Antibody Fv variants against a Bacteroidota YchJ-like middle NTF2-like domain-containing protein

Target, possibly one domain of the full protein: METELCRCCSGLKYVDCCKSYHQLQADAKTPEALMRSRYCAYALHLADYIVLTTHPNLRHLHQKETILAWAKANSWLKLEICAAENNIVEFKAYYLHQNSMQVHHERSTFLVYKQKWFYLDGEYF

Starting Fv: VH: QITLKESGPTLVKPTQTLTLTCTFSGFSYGFGGEIISWIRQPPGKALEWLASIAFFYDKHYNPSLKSRLTVTKDTSKNQVVLTMTNMDPVDTATYYCARLKRGYLKYWGQGTLVTVSS VL: DIQMTQSPSSLSTSVGDRVTITCRASQDIDTRLAWYQQKPGKAPKLLIYDASSLASGVASRFSGSGSGTDFTFTISSLQPEDVATYFCQQAYNPYQTFGQGTKLEIK

The predicted pose of the binder on its target:
């Protein structure tokens, strides 16, 4: 557990990477850090964290129970950050769904609200 | 380019079930969740939201029509399907599918007119 | 549920005139309101989001303002191509409620 690499694929141990974000001990300081923490939350089935880090104006469109079911239905393989600049992160998420390899390619937009970064939405490829 | 297109019957008899398919391209469901909505408009009248569906199978229905509506998705075909039971002549309308962007209906299909007549 | 009341229901005015359309929400919706334009035979087009933000590619003569329950849509100088029906829509909750529309015509 304490020696395991973070599922966000940063190369850091989980305890030195996403754990403090998931425990609400720190806020992600960049959109990339937030995106890594959200991917890691999917991999660890932390649905509350996904809801909490979604922009407050859009949270009503997402339900914790549905996010949790989706997270549990997939085997999360890796995250690749393709580009990260300003309020934009482009990434590829690799996972198995029903034993079939899936690659989710998204260009995500983030926004600051009350001095914290939140996920807003994305365009998919 | 992001596109949406409605398909299905243009003439339905009263009491029959309407099934409409929204086929989309230029985006897919993912982590952030694309949300597809169905909206209808009777000739010369206001827009009426019917239902929405997101990834993870989040569904929302217009409360006044909830018992008659079902929305489903097939992500492998980039399709969302609306089913509306017990059609009546008052349900004659143009039916649209549209994609929400930041909670607003930014991308619309061309619409399909469905006439309910005996 | 959130009801959206739009006024006027129709409006006839001249090219070059300022047009004002209002929308009232039955409860506080912050700034979560959009304005759409719909030309005959076409799907609606998003013009204004978040009460006052101009959508990409939309002419600067269109504007919006308001927060809470009272919202205003303005065309600063009416053009012939602006003949359409205009709708407001709340984005505060999932139900995507529309106003009943305002039909805009040129005298």
């Amino acid at each position: 557990m304490e020696t395991e690499l973070c599922r966000c694929c940063s190369g850091l141990k989980y305890v030195d990477c996403c754990k403090s974000y998931h425990q609400l001990q720190a806020d992600a300081k960049t959109p990339e850090a937030l995106m890594r923490s959200r991917y890691c939350a999917y991999a660890l089935h932390l649905a509350d964290y996904i809801v909490l880090t979604t922009h407050p104006n859009l949270r009503h469109l997402h339900q914790k129970e549905t996010i949790l079911a989706w997270a549990k239905a997939n085997s999360w393989l890796k995250l690749e950050i393709c580009a990260a600049e300003n309020n934009i992160v482009e990434f590829k998420a690799y996972y198995l769904h029903q034993n079939s390899m899936q690659v989710h390619h998204e260009r995500s937009t983030f926004l600051v609200y009350k001095q914290k970064w939140f996920y807003l939405d994305g365009e998919y490829f | 380019q992001i596109t949406l297109k409605e398909s299905g019957p243009t003439l339905v008899k009263p009491t029959q079930t309407l099934t409409l398919t929204c086929t989309f391209s230029g985006f897919s469901y993912g982590f952030g969740g694309e949300i597809i909505s169905w909206i209808r408009q009777p000739p010369g009248k206001a827009l009426e939201w019917l239902a929405s569906i997101a990834f993870f199978y989040d569904k929302h229905y217009n409360p006044s029509l909830k018992s008659r509506l079902t929305v489903t998705k097939d992500t492998s075909k980039n399709q969302v399907v609306l089913t509306m039971t017990n059609m009546d002549p008052v349900d004659t309308a143009t039916y649209y599918c549209a994609r929400l962007k930041r909670g607003y209906l930014k991308y619309w299909g061309q619409g399909t007119l469905v006439t309910v007549s005996s | 549920d959130i009801q959206m009341t739009q006024s006027p229901s129709s409006l006839s005015t001249s090219v070059g005139d300022r047009v004002t359309i209002t929308c009232r929400a039955s409860q506080d919706i912050d700034t979560r309101l959009a304005w759409y334009q719909q030309k005959p035979g076409k799907a609606p087009k998003l013009l204004i989001y978040d009460a006052s933000s101009l959508a990409s590619g939309v002419a600067s003569r269109f504007s919006g303002s308001g927060s809470g329950t009272d919202f205003t849509f303005t065309i600063s100088s009416l053009q012939p191509e602006d003949v359409a029906t205009y709708f407001c829509q709340q984005a505060y909750n999932p139900y995507q409620t529309f106003g009943q529309g305002t039909k805009l015509e040129i005298k």

The target site includes helical residues such as Y42, L61, T66 and W70, loop residues N57, L58, H62 and Q63, and strand residues including Y119 to Y124. Binder residues are marked HC (heavy chain) or LC (light chain) and numbered sequentially along each chain, while unmarked residues belong to the target. All structures and shifts in binding come from computation, and none is measured. The starting Fv, which the model cannot place reliably on the target, is the first lead.

1. The candidate combines HC D58E, HC R99S and LC N93H, at positions with no assignable contacts. Predicted effect on affinity: detrimental. The Fv still lacks a reliable placement, so contacts offer no explanation. The start remains the current lead.

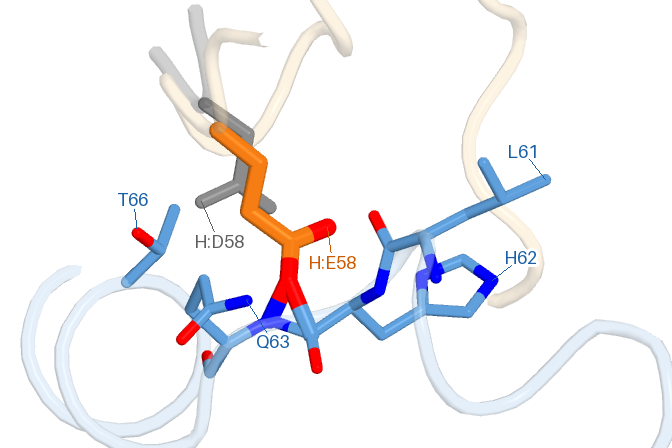
HC D58E with target L61, H62, Q63 and T66, showing the old side chain in gray, the new one in orange and the target residues in blue. Only one of the repeated predictions is pictured each time, with dashes for its possible hydrogen bonds; the text follows the consensus of the predictions, so the two can differ.

2. LC R32E reverses a charge in CDR-L1, where the arginine has no established partner. Against the target, the change is modelled as unfavorable. The binding geometry stays uncertain, leaving the role of charge open, and the change is dropped.

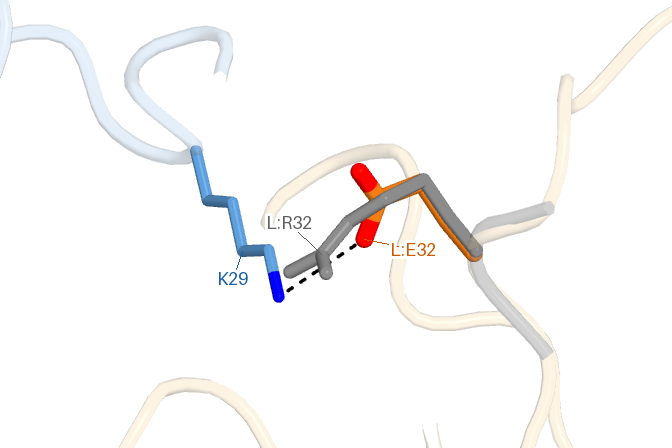
LC R32E with target K29, the old binder laid onto the new pose.

3. HC G26M, HC F31K and HC D58S alter CDR-H1 and CDR-H2, with the original contacts unknown. From what the model says, the set likely diminishes binding. No dependable interface emerges to show which change is responsible, and none is kept.

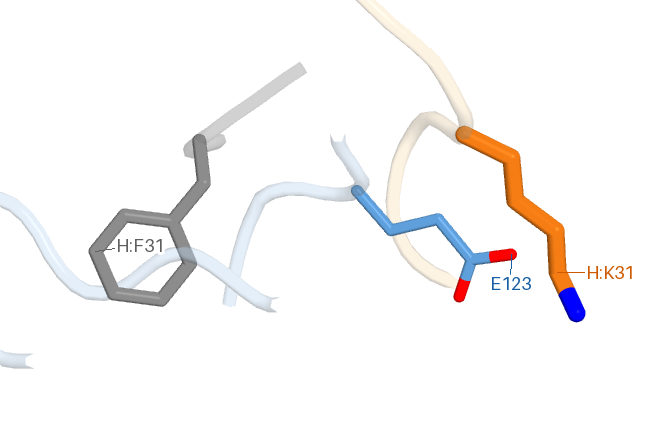
HC F31K with target E123, the old binder superimposed on the new pose.

4. HC R102F puts an aromatic ring in place of a CDR-H3 arginine whose partners are undefined. Computed for this change: weaker binding to the target. The placement remains unresolved, though the lost positive charge may matter. The arginine stays.

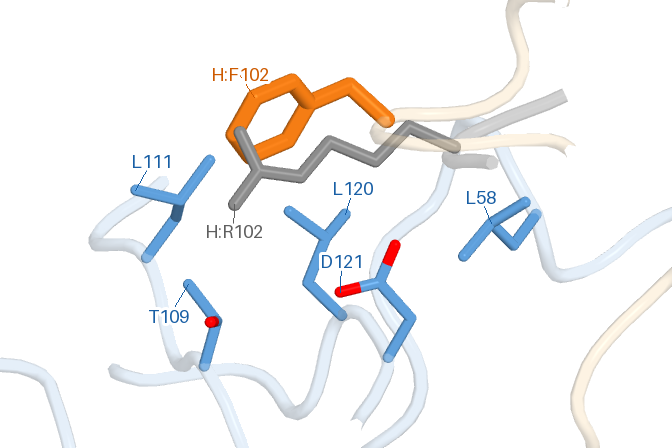
HC R102F with target L58, T109, L111, L120 and D121.

5. HC S28W is paired with HC R102F, again without known contacts for the old residues. Introduced into this binder, the pair is a predicted setback for binding. Neither ring can be located reliably on the target, and both changes are dropped.

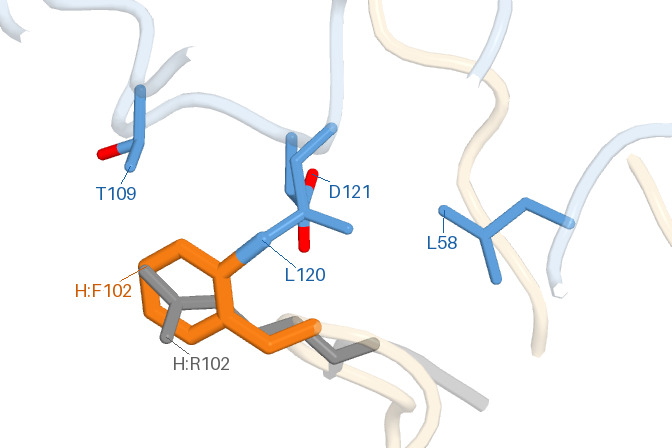
HC R102F with target L58, T109, L120 and D121.

6. HC D58T, HC R102H and LC Q96L change three loops whose contacts are undetermined. If they go ahead, the current lead is expected to remain the better binder. The uncertain geometry gives no reason why, and the set is not kept.

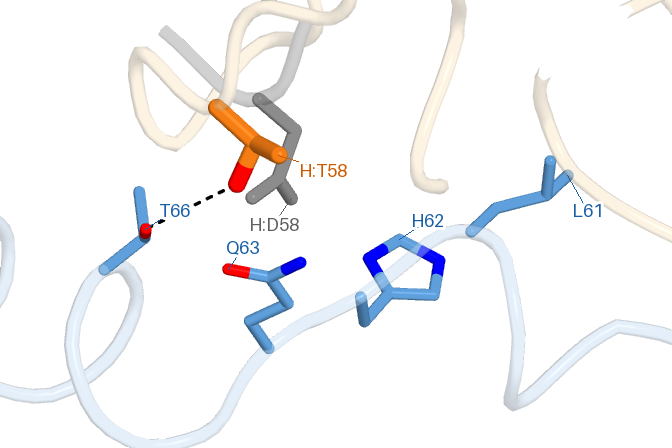
HC D58T with target L61, H62, Q63 and T66.

7. HC G33N adds an amide and HC F56D trades a ring for an acid, at positions without defined partners. Expected effect on affinity: detrimental. With no trustworthy structure the cause stays open, and the start is still the current lead.

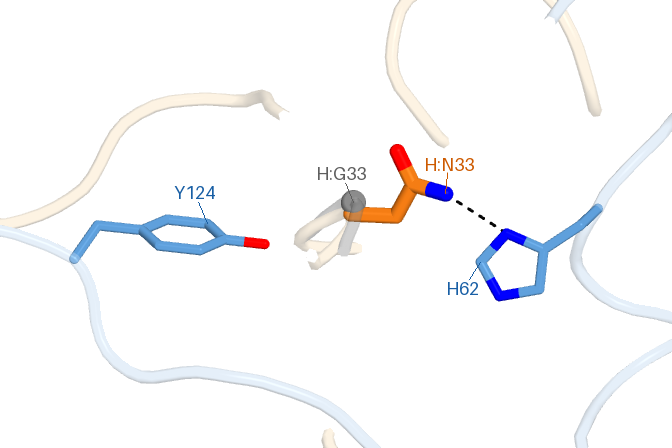
HC G33N with target H62 and Y124.

8. HC E34D shortens a CDR-H1 acid, whose contacts are unknown, by one methylene. Against the target, the change is predicted to be favorable. The Fv now takes a defined position, yet HC D34 makes no consistent target contact, so direct contacts do not explain the gain. The shorter side chain may suit the shape of the loop. This candidate becomes the current lead.

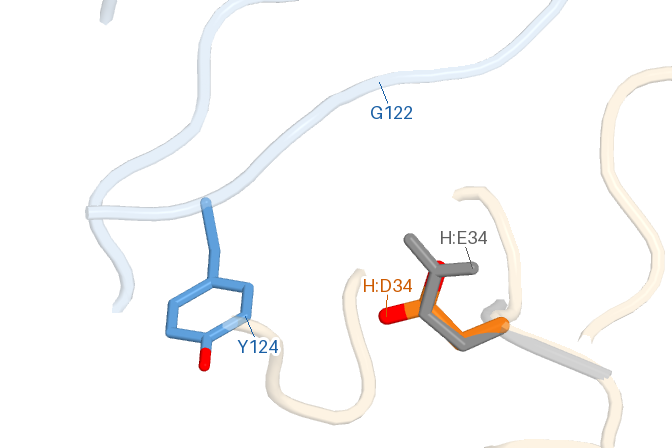
HC E34D with target G122 and Y124.

9. The changes are HC F56S, HC R102H and LC R32I. In the current lead, HC F56 nestles among Y42, T66, I67 and W70. HC R102 lies against L120 and forms a salt bridge with D121, and LC R32 rests on N57. The model suggests that the set likely diminishes binding. The placement becomes uncertain, plausibly because both aromatic packing and a charge pair are given up. The lead stands.

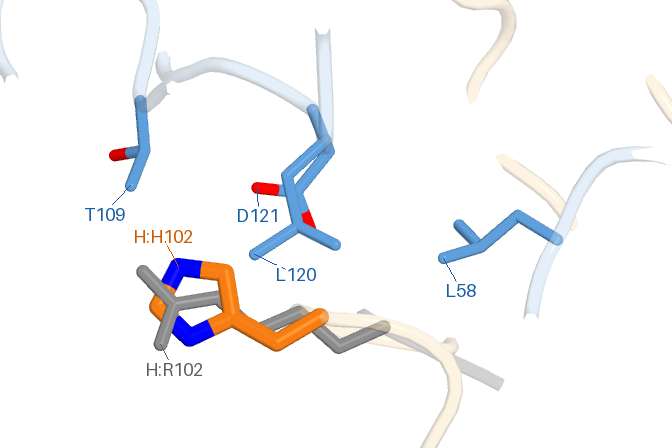
HC R102H with target L58, T109, L120 and D121.

10. HC F27M, HC G30T and HC K59S alter residues that only graze the target: HC F27 at Y124, HC G30 at H104 and E106, and HC K59 at Q63. Computed for the set: much weaker binding. The Fv loses its defined position, which such light contacts hardly explain. One possibility is that CDR-H1 needs the backbone freedom of HC G30. None of the changes is kept.

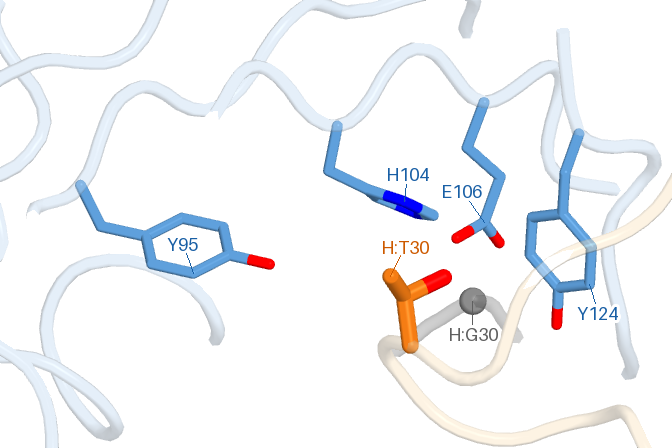
HC G30T with target Y95, H104, E106 and Y124.

11. HC K101S and HC G103S both fall in CDR-H3. The lysine forms salt bridges with D121 and E123 and a hydrogen bond to the G122 backbone, while the glycine brushes L58 and L61. Introduced together, they are a large predicted setback for binding. No reliable interface remains. Serine is short and neutral, so losing the pairing with this acidic strand is a likely cause, although replacing the glycine may contribute. Both are dropped.

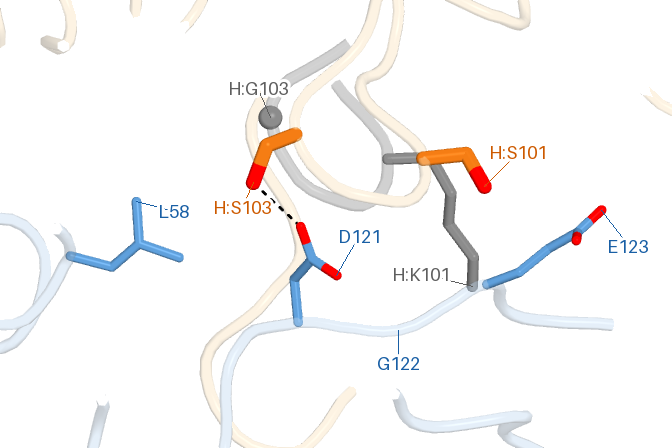
HC K101S and HC G103S with target L58, D121, G122 and E123, the old binder laid onto the new pose.

12. HC A54D places an acid in CDR-H2, where the alanine has no persistent target contact. If it goes ahead, the current lead is predicted to stay the better binder. The placement turns unreliable, perhaps because these surroundings cannot satisfy a carboxylate. The lead is unchanged.

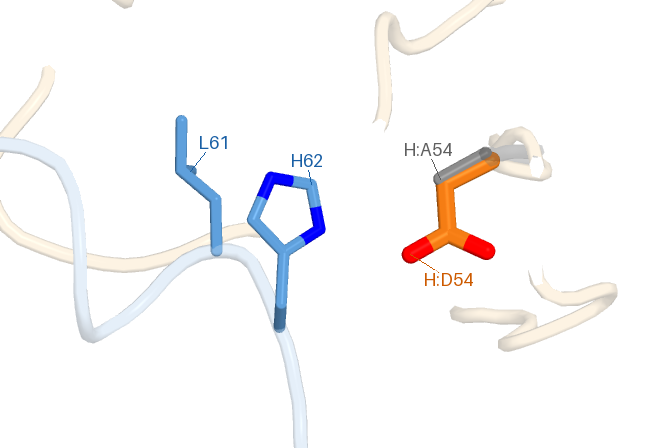
HC A54D with target L61 and H62.

13. HC S28D and HC F55V replace a serine that skims Y124 and a phenylalanine that leans on W70. Predicted effect on affinity: strongly detrimental. The new contacts cannot be assigned. Removing the ring beside W70, adding a charge to CDR-H1, or both could be responsible, and neither change is retained.

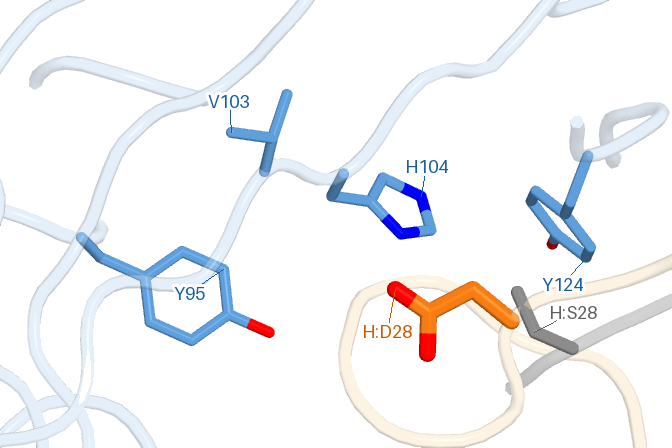
HC S28D with target Y95, V103, H104 and Y124.

14. The candidate carries HC G26L, HC F55H and HC Y57A. HC F55 sits against W70, while HC G26 and HC Y57 make glancing contact with Y124 and T66, respectively. Against the target, the set is modelled as having about no effect. HC L26 and HC A57 hold no lasting contact, HC H55 just reaches W70, and HC Y29 now settles against W70 as well. The tyrosine may compensate for the lighter contact of the histidine. The current lead is kept.

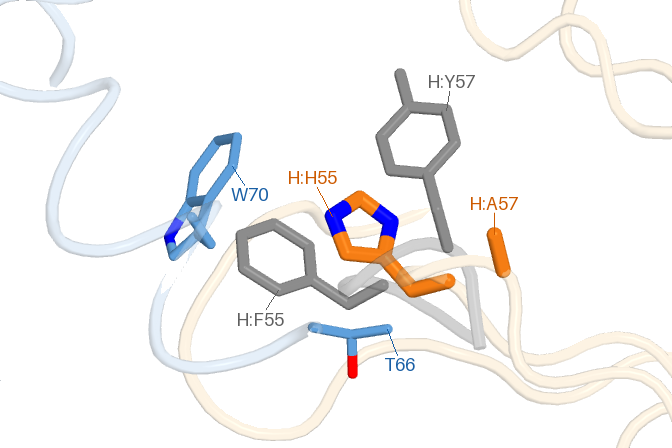
HC F55H and HC Y57A with target T66 and W70.

15. HC G33N, HC Y57G and HC D58T come together. HC G33 has no regular partner and HC Y57 grazes T66. HC D58 lies against H62, Q63 and T66, with hydrogen bonds to the Q63 backbone and to T66. From what the model says, the set likely enhances binding greatly. HC N33 hydrogen-bonds to H62, and HC I35 gains contact with that histidine. HC T58 keeps both hydrogen bonds without a charge, and HC G57 still skims T66. Elsewhere, HC F31 leaves F91, and the HC G32 backbone loses its hydrogen bond to Y119. Closer engagement of H62 may outweigh these losses, but no single change can take the credit. All three enter the current lead.

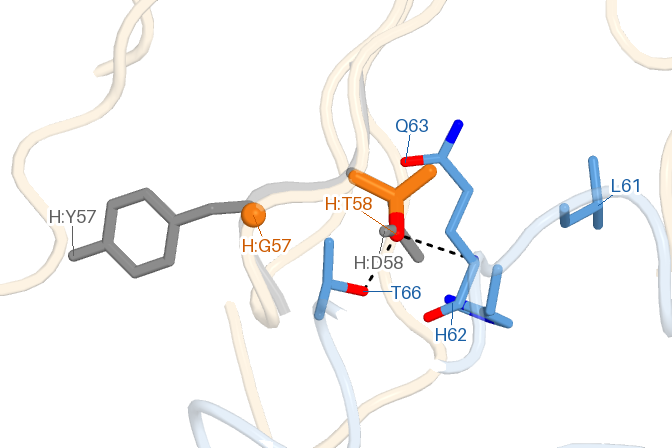
HC D58T and HC Y57G with target L61, H62, Q63 and T66.

16. The changes are HC D34F, HC G103A and LC R32Y. In the current lead, HC D34 rests against Y124, HC G103 lightly meets L58, and LC R32 lies on N57. Computed for the set: much weaker binding to the target. The Fv can no longer be placed with confidence. A bulky ring may fit poorly at HC 34, where aspartate is preferred over the longer glutamate, but the other changes could also matter. All are dropped.

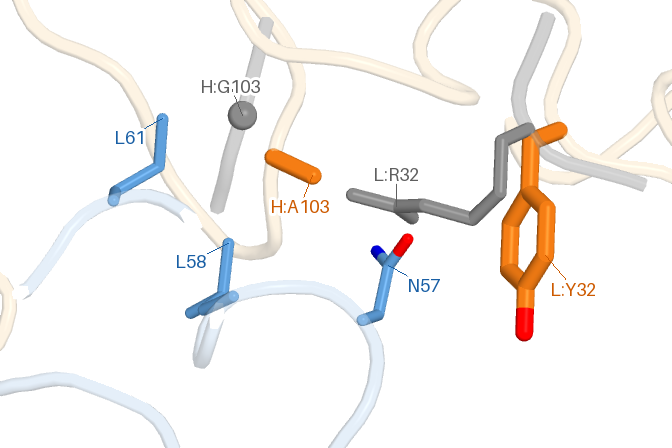
LC R32Y and HC G103A with target N57, L58 and L61.

17. HC I35V and HC A54D alter an isoleucine that contacts L61 and H62 and an alanine that just reaches H62. If the pair goes ahead, the current lead is predicted to be far outperformed as a binder. HC V35 keeps only L61, while HC D54 presses against H62 and hydrogen-bonds to it. HC N33 gives up its own hydrogen bond to that histidine. The smaller valine may leave room for the carboxylate to reach the imidazole. HC A54D alone is unfavorable in candidate 12, so its value seems to depend on the valine, the changes from candidate 15, or both. The pair is carried forward.

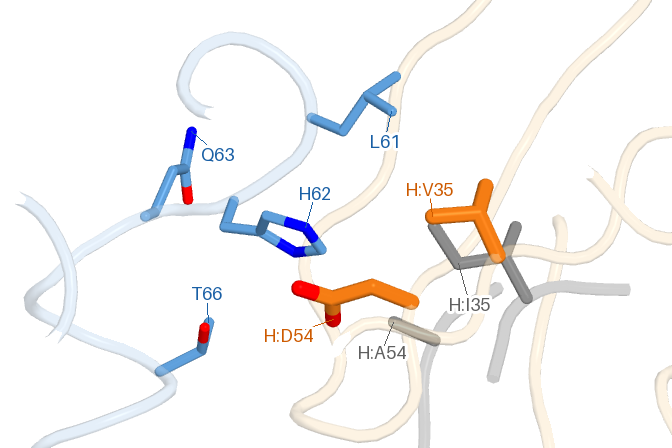
HC I35V and HC A54D with target L61, H62, Q63 and T66.

Candidate 17 is the best design overall, with a confidently modelled interface and far better predicted binding than the start. It carries HC G33N, HC E34D, HC I35V, HC A54D, HC Y57G and HC D58T, with the light chain unchanged.

Final Fv: VH: QITLKESGPTLVKPTQTLTLTCTFSGFSYGFGNDVISWIRQPPGKALEWLASIDFFGTKHYNPSLKSRLTVTKDTSKNQVVLTMTNMDPVDTATYYCARLKRGYLKYWGQGTLVTVSS VL: DIQMTQSPSSLSTSVGDRVTITCRASQDIDTRLAWYQQKPGKAPKLLIYDASSLASGVASRFSGSGSGTDFTFTISSLQPEDVATYFCQQAYNPYQTFGQGTKLEIK

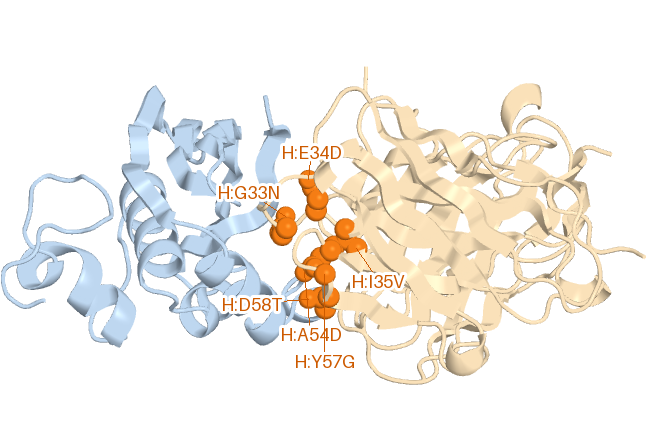
The whole final complex, with the target in pale blue, the binder in pale orange and the side chains that differ from the start as orange spheres.

The predictions favor a binder that matches three neighboring surfaces of the target. The aromatic patch around Y42 and W70 takes rings. HC F31 and HC F56 contact both residues, with HC F31 extending to W76, Y95 and H104, and HC F55 also meets W70. The acidic strand takes long, positive side chains, with HC K101 pairing with D121 and E123, and HC R102 with D121.

The stretch from L61 to T66 suits compact hydrogen-bonding residues: HC D54 at H62, HC T58 at Q63 and T66, and HC N33 between H62 and the L120 backbone. L61 itself is covered by HC V35, HC H60 and HC L100. Beyond these surfaces, HC D34 meets Y124, LC R32 meets N57 and LC P94 meets H60.

The single changes argue for aspartate over glutamate at HC 34, and against phenylalanine at HC 102 or glutamate at LC 32. Less directly, the combined changes argue against removing the HC K101 charge, replacing the rings at HC 55 and HC 56 with small side chains, or substituting the glycines at HC 30 and HC 103. Around H62, the predictions favor choosing residues as a group, since an aspartate that is unfavorable in one setting belongs to the best design once its neighbors differ.